# Shaping a nanobody against an Mrr domain protein

The target is a type IV restriction endonuclease Mrr domain-containing protein, or possibly one domain of it: MSKEMRKGTDFEQDTADFFAAVLGDDRIERRVKHGHNDRGDIAGLYVRGKRTVVECKNCNEMRLSDWVNQAEEERLNDDAEFGVVVHKRRGCGQKKFGQNYCTMTLETFAAIIAGAHELLEECNAD

The starting binder is a nanobody: QVQLAETGGGLVQPGGARTLSCAASESVRNMATLGWYRQAPGKPRELVAEISTRRKTYYGDSLKGRFTISRDNAANTVNLQMNNLAPEDTALYYCNAERYEGGYLYDYWGQGTQVTVSS

Co-folded model of the target and the binder:
């Protein structure tokens, strides 16, 4: 019996399935690309009520700068508030999927903590 | 600790139908997969059906398309509709759930419900 055939999917689908399960939201799905502006690999993901773009990478080499820049471009294309890269960690298949990496700029992480980019000064205003 | 409770087993005539139901002690909405397995005497446990959070289904090869799995997040159950039952379907049927906890996937199992197909 092969659970790999049951889940015979790519990294983007596994990422969507992971988020749908842990967040209990079956509207989160793999985005089907259709030929023009790239808006990330996952649809229906919200962080603190804000649309969030996810770029998925399953590559041997880590090109973090390129990937983060791509996620930022996709964020702007989707008019989303946050953009992050979910990427493969060696040895973390479907049974350890939550142990894969999520990479973002420090400013994006601060914005997530605050609730939006525009709130960063309000968060610091005391 | 997730607890799973199967119902709907019993004696059924060949060609008959039966619905098994599994109730979970915690929300099934967060279960990555829900499924049914079965074990006949002297045989290894085998997959009957699985359904993902996104409602993708997988069935064991030996079932010939006679069974249908569904999940009902509102009722907090997973169900198995079995049609055209035959003596080879006689087995103890187990409910299974998989859930991510701290990024790792864990399995939970019910105690099983017996389905016996005889004339």
């Amino acid at each position: 019996m092969s659970k790999e055939m049951r889940k015979g999917t790519d990294f983007e689908q596994d990422t969507a399935d992971f988020f749908a399960a842990v967040l209990g939201d079956d509207r989160i799905e793999r985005r089907v690309k259709h030929g023009h502006n790239d808006r990330g690999d996952i649809a229906g993901l919200y962080v603190r009520g804000k649309r969030t773009v996810v770029e998925c990478k399953n590559c041997n080499e880590m090109r973090l700068s390129d990937w983060v820049n791509q996620a930022e471009e996709e964020r702007l294309n989707d008019d989303a508030e946050f953009g992050v890269v979910v990427h493969k960690r060696r040895g973390c298949g479907q049974k350890k999927f939550g142990q894969n990496y999520c990479t973002m700029t420090l400013e994006t992480f601060a914005a997530i903590i605050a609730g939006a980019h525009e709130l960063l000064e309000e968060c610091n205003a005391d | 600790q997730v607890q799973l409770a199967e119902t709907g087993g019993g004696l059924v005539q060949p060609g008959g139908a039966r619905t098994l139901s599994c109730a979970a002690s915690e929300s099934v909405r967060n279960m990555a997969t829900l499924g049914w397995y079965r074990q006949a005497p002297g045989k290894p446990r085998e997959l009957v059906a699985e359904i993902s959070t996104r409602r993708k289904t997988y069935y064991g090869d030996s079932l010939k398309g006679r069974f249908t799995i569904s999940r009902d997040n509102a009722a907090n159950t997973v169900n198995l509709q079995m049609n055209n039952l035959a003596p080879e379907d006689t087995a103890l049927y187990y409910c299974n759930a998989e859930r991510y906890e701290g990024g790792y996937l864990y399995d939970y199992w019910g105690q099983g419900t017996q389905v016996t197909v005889s004339s």

The nanobody's CDR1 and CDR2 loops meet the target helix carrying Asp17, Ala20 and Ala21 and the loop after it. CDR3 runs along the target's Gln94 to Gln99, while acidic binder residues pair with the target's Lys3 and Arg6. Numbering is sequential along each chain and follows no antibody scheme.

Nothing here is measured: every structure and outcome is computed. Each round makes one mutation in the incumbent, the best nanobody so far.

## The tip of CDR3

Can you say whether glycine 103 to tyrosine raises predicted binding? It doesn't; it lowers it drastically. The binder's Gly103 makes a backbone hydrogen bond with the target's Gly98, and with tyrosine no reliable complex emerges. Such a close approach may leave no room for a ring.

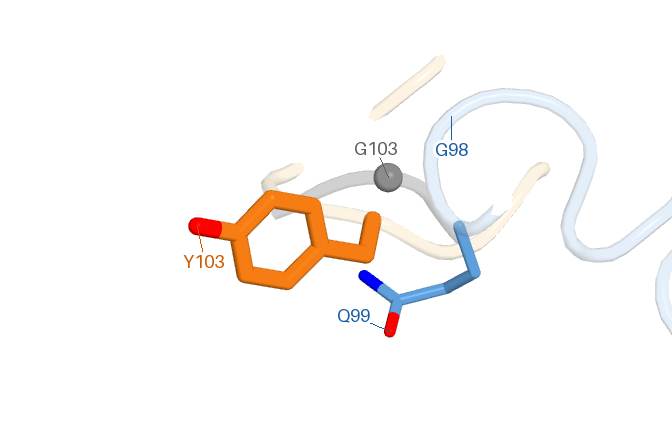
Glycine 103 to tyrosine near the target's Gly98 and Gln99, with the old residue gray, the new one orange and the target's residues blue. Here and below, any dashes link polar atoms that lie close in one sampled model; the text counts only contacts that most of the models share.

Forgive a basic question, but what does glycine 103 to phenylalanine do to predicted affinity? It reduces it sharply, again leaving the binding mode uncertain. Tyrosine's hydroxyl is therefore unlikely to be the problem. Either ring may be too bulky, or the loop may need a bend that glycine adopts most easily.

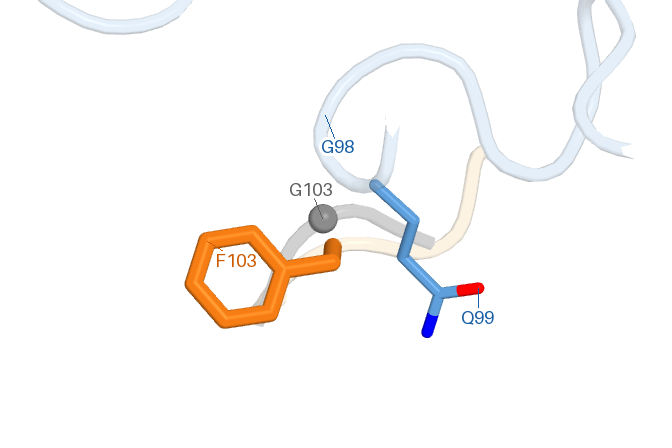
Glycine 103 to phenylalanine beside the target's Gly98 and Gln99.

## CDR1 and CDR2 along the helix and its loop

Which word fits predicted binding after arginine 29 to leucine, stronger or weaker? Weaker, by far. The binder's Arg29 rests against the target's Gly24, while the leucine variant finds no dependable placement. That modest contact does not explain so large a loss.

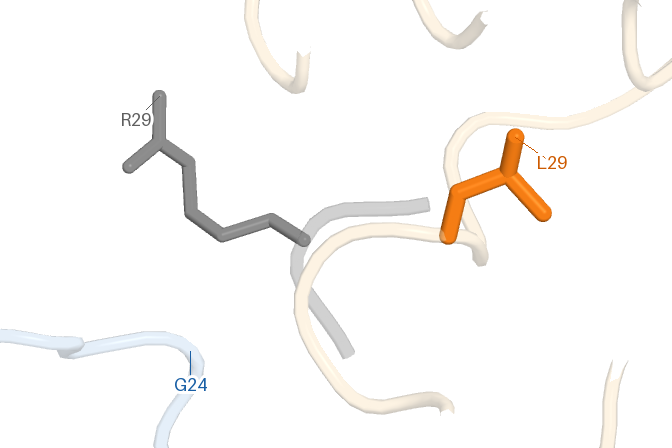
Arginine 29 to leucine near the target's Gly24, with the variant laid onto the earlier design's pose.

Is the arginine 29 to serine variant predicted to bind more strongly than the incumbent? No, much more weakly, and its placement is also uncertain. Neither a greasy nor a small polar side chain replaces arginine beside the target's Gly24, so its length or charge may matter. The starting design remains the incumbent.

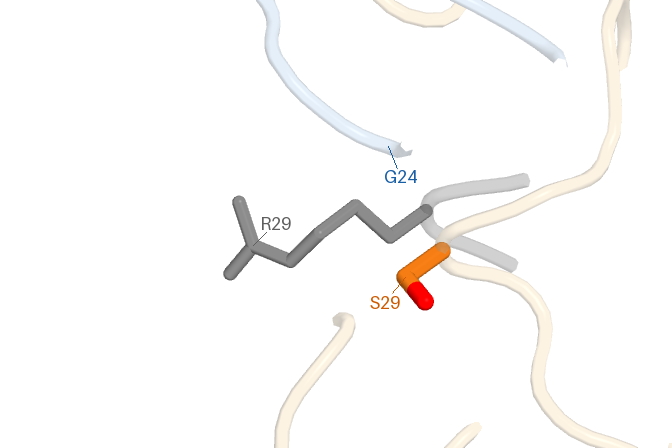
Arginine 29 to serine beside the target's Gly24.

Is this binder improved by arginine 54 to asparagine? It appears not; predicted binding hardly changes. The binder's Arg54 forms salt bridges with the target's Asp17 and Glu29 and lies against Ala20. Asparagine gives these up, but keeps a hydrogen bond to the target's Ile28 backbone and touches Asp26.

Elsewhere, the binder's Lys56 reaches the target's Gln13, and its Gly102 loses a hydrogen bond to the target's Gln99. Gains may offset losses, and arginine stays.

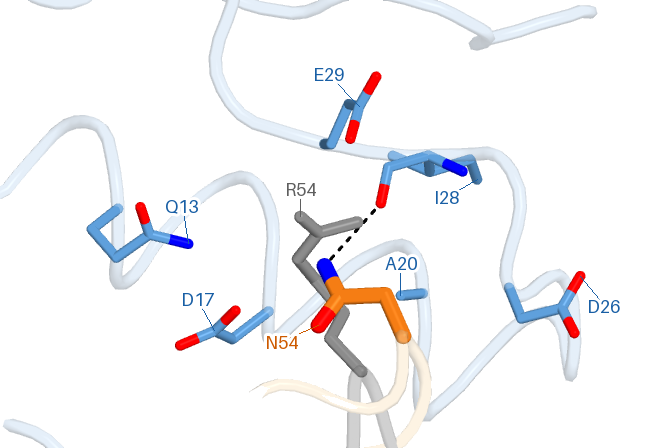
Arginine 54 to asparagine among the target's Asp17, Asp26, Ile28 and Glu29.

If the asparagine 30 to phenylalanine variant were made, would it lose grip on the target? No, its grip is predicted to tighten. The binder's Asn30 hydrogen bonds to the backbone of the target's Ala21 and Val22, whereas the ring settles against Leu23 and Gly24. Covering this nonpolar patch seems worth more than those bonds, and the variant becomes the incumbent.

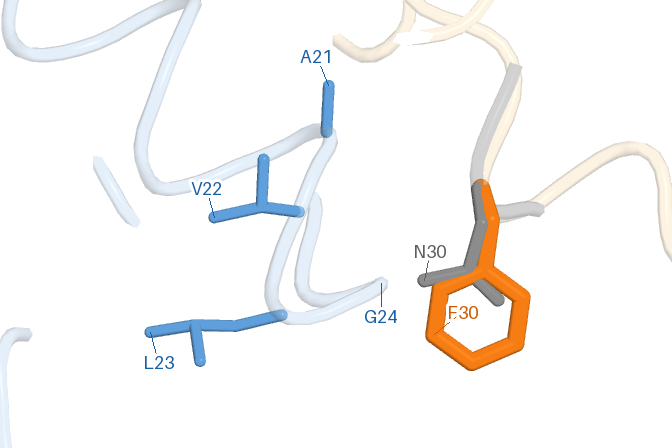
Asparagine 30 to phenylalanine by the target's Ala21, Val22, Leu23 and Gly24.

Would you say threonine 53 to isoleucine raises predicted binding? It does. Both side chains touch the target's Ala20 and Ala21, but isoleucine exchanges a contact with Asp26 for one with Asp17. An alanine-rich helix face plausibly prefers hydrocarbon to a hydroxyl.

The binder's Arg54 gains a hydrogen bond to the target's Asp26 backbone, while losing its Ala20 contact and Glu29 salt bridge. The binder's Tyr58 also leaves the target's Lys7. Ile53 is carried forward.

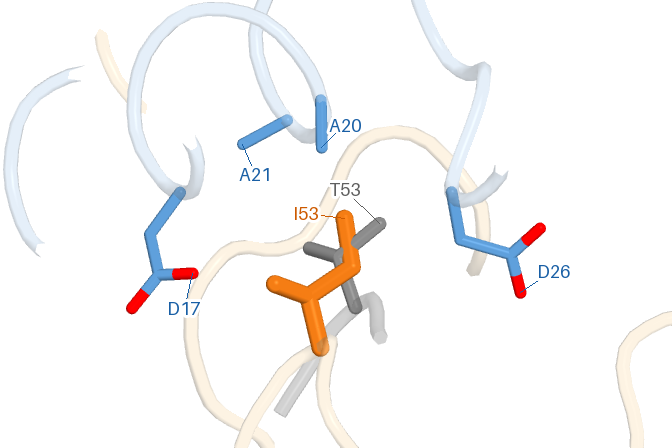
Threonine 53 to isoleucine near the target's Asp17, Ala20, Ala21 and Asp26.

Pardon another simple question, but what does alanine 32 to leucine do to predicted affinity? It raises it. The binder's Ala32 only grazes the target's Ala21, whereas leucine fits against Asp17, Ala21 and Gln94, probably filling a gap.

The binder's Phe30 now also reaches the target's Val22. Its Arg45 and Trp109 lose contact with the target's Met1, and its Asn96 stops packing against the target's Lys3. Leu32 joins Phe30 and Ile53 in the incumbent.

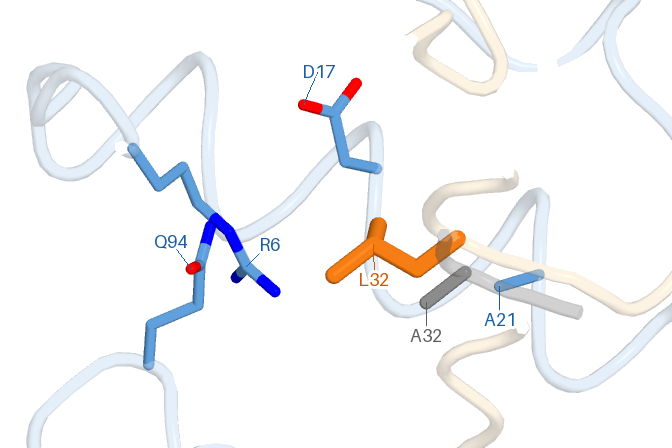
Alanine 32 to leucine among the target's Asp17, Ala21 and Gln94.

## Between the helix and the target's N-terminus

Stronger or weaker: which describes predicted binding after threonine 33 to serine? Neither; it is about equal. The binder's Thr33 has no consistent partner. Serine just brushes the target's Arg6, which the binder's Glu50 now leans on too. The position seems peripheral, and threonine stays.

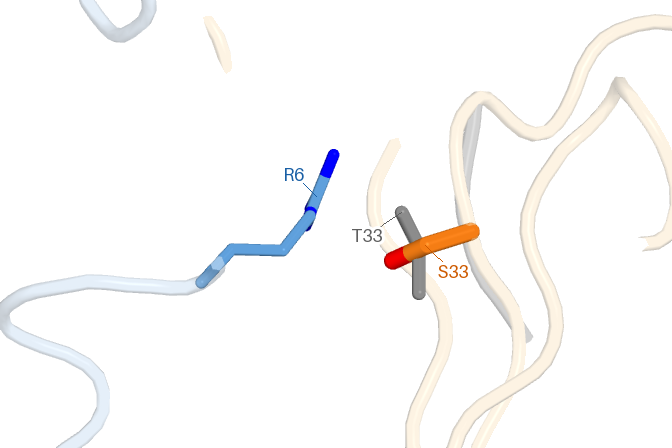
Threonine 33 to serine near the target's Arg6.

Is the leucine 32 to threonine variant a stronger predicted binder than the incumbent? No, weaker. Threonine gives up leucine's packing on the target's Asp17 and Gln94, and only skims Lys7 and Ala21. The binder's Glu50 gains contact with the target's Arg6, evidently too little to compensate. Like alanine, threonine seems too short for the gap, so leucine stays.

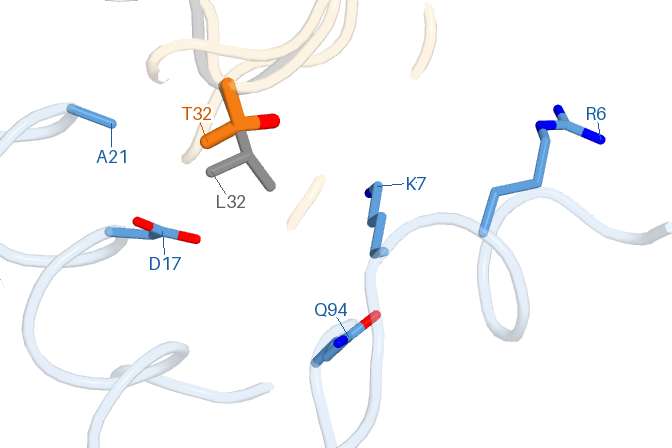
Leucine 32 to threonine with the target's Lys7, Asp17, Ala21 and Gln94.

Does tyrosine 58 to phenylalanine improve this binder? It appears not; the prediction is essentially unchanged. By now the binder's Tyr58 has no lasting target contact. Phenylalanine lies against the target's Arg6, but the added contact brings no clear benefit and the mutation is dropped.

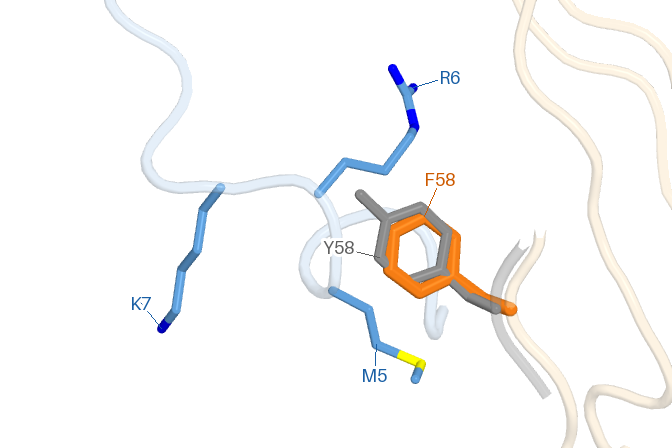
Tyrosine 58 to phenylalanine near the target's Met5, Arg6 and Lys7.

Would the asparagine 96 to aspartate variant lose its grip if it were made? No, its predicted grip stays about the same. The binder's Asn96 hydrogen bonds to the target's Lys3. Aspartate could in principle form a salt bridge there, yet it holds no steady contact. The original bond seems dispensable, though asparagine is retained.

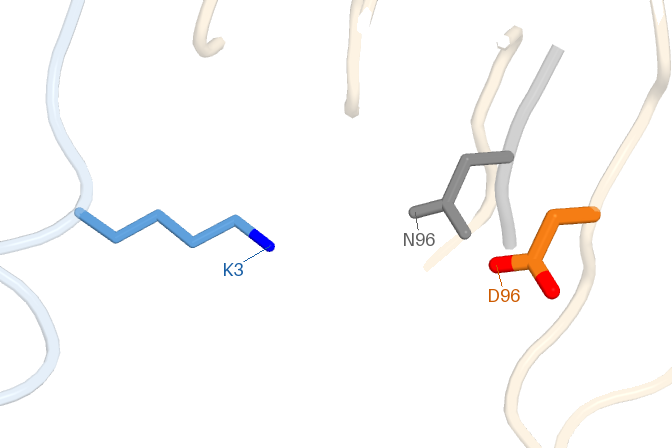
Asparagine 96 to aspartate near the target's Lys3.

## The flanks of CDR3 and the CDR2 loop

Can you tell whether tyrosine 100 to phenylalanine raises predicted binding? It doesn't; binding is flat. Both rings nestle against the target's Phe18, Val22 and Phe97. Phenylalanine loses the hydrogen bond to the target's Gln94 backbone, and the binder's Leu32 loses touch with that residue too. The ring apparently matters more than the hydroxyl. The incumbent keeps tyrosine.

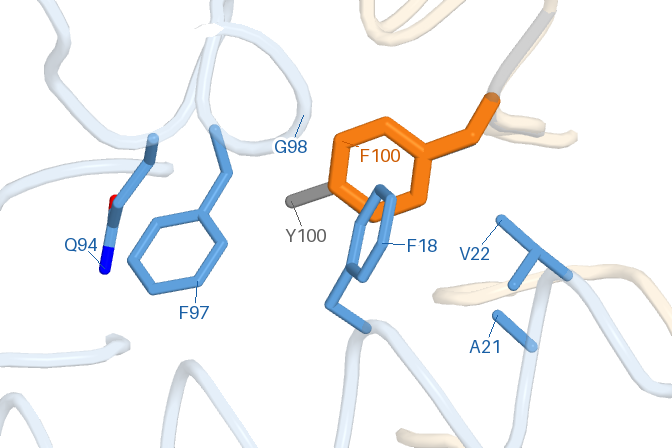
Tyrosine 100 to phenylalanine among the target's Phe18, Val22, Gln94 and Phe97.

Excuse the familiar question, but what does arginine 54 to asparagine do to predicted affinity in the present incumbent? It leaves it about the same. The binder's Arg54 now hydrogen bonds to the backbone of the target's Ala16, Asp26 and Ile28, pairs with Asp17 and touches Glu29. Asparagine contacts only Asp17, through packing and a hydrogen bond.

The binder's Arg55 picks up a salt bridge with the target's Asp26, which may compensate. Meanwhile the binder's Phe30 leaves the target's Val22, and its Gly103 loses a backbone bond to the target's Phe97. Arginine stays.

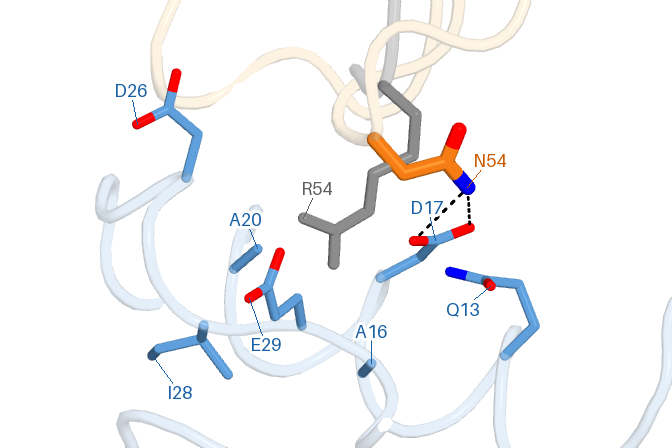
Arginine 54 to asparagine with the target's Ala16, Asp17, Asp26, Ile28 and Glu29.

Which would you pick for predicted binding after leucine 105 to tyrosine, stronger or weaker? Much weaker. The binder's Leu105 lies against the target's Gln94 and Lys95 and pairs with the Lys95 backbone. Tyrosine hardly reaches Gln94, and the nanobody shifts.

The binder's Leu32 and Tyr100 both lose the target's Gln94, and its Gly103 loses the bond to the target's Phe97. The larger ring probably pushes CDR3 out of alignment, so leucine stays.

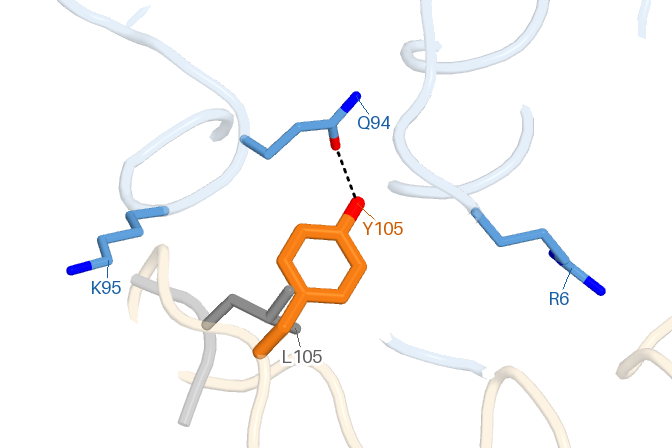
Leucine 105 to tyrosine near the target's Gln94 and Lys95.

Is the arginine 54 to tryptophan variant expected to bind more strongly than the incumbent? No, far more weakly. Arginine's network around the target's Asp17 gives way to a complex that cannot be placed with confidence. Since asparagine is tolerated, lost charge alone is an unlikely cause. A broad, rigid ring probably fits this polar niche poorly, and arginine remains.

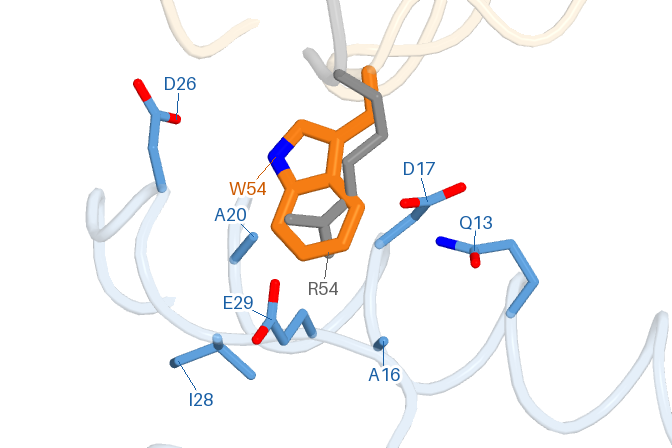
Arginine 54 to tryptophan among the target's Ala16, Asp17, Asp26, Ile28 and Glu29.

Is the binder improved by asparagine 96 to serine? It appears not; predicted binding holds level. Serine preserves the hydrogen bond to the target's Lys3, while the binder's Glu98 and Asp107 lose their salt bridges to it. Those charge pairs seem to contribute little overall, and the incumbent stands.

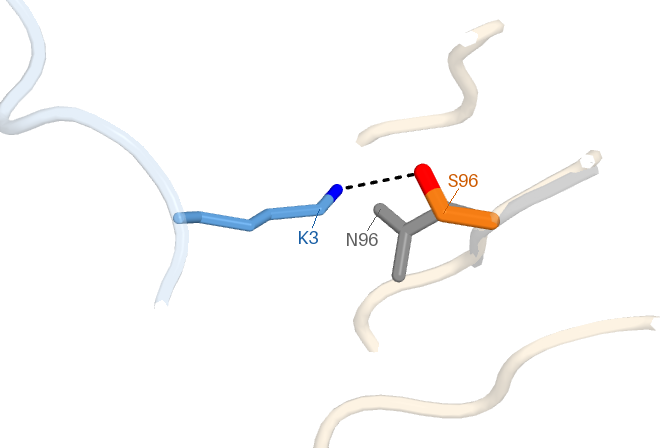
Asparagine 96 to serine beside the target's Lys3.

## The whole interface

The best design combines asparagine 30 to phenylalanine, alanine 32 to leucine and threonine 53 to isoleucine. It has a confidently modelled interface and is predicted to bind far better than the start.

Its sequence is: QVQLAETGGGLVQPGGARTLSCAASESVRFMLTLGWYRQAPGKPRELVAEISIRRKTYYGDSLKGRFTISRDNAANTVNLQMNNLAPEDTALYYCNAERYEGGYLYDYWGQGTQVTVSS

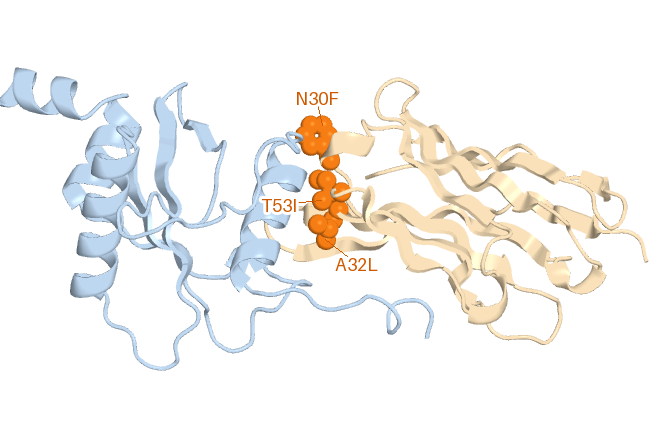
The final complex, with the target pale blue, the binder pale orange and the side chains that differ from the start as orange spheres.

The predictions favor hydrophobic side chains along the target's Asp17 to Gly24. On the binder, that means phenylalanine at 30, isoleucine at 53 and leucine at 32, where shorter residues fare worse. Either aromatic residue tried at 100 suits the patch formed by the target's Phe18, Val22 and Phe97.

They also favor keeping the binder's Gly103 and Leu105, whose backbones pair with the target's Lys95 to Gly98 stretch, and its Arg29, for reasons that remain unclear. Position 54 accepts a polar residue, either arginine or asparagine. The conservative changes tried at 33, 58 and 96, near the target's Lys3 and Arg6, offer little.

The choices to avoid, by these predictions, are aromatic rings at 103, tyrosine at 105, tryptophan at 54, and leucine or serine at 29.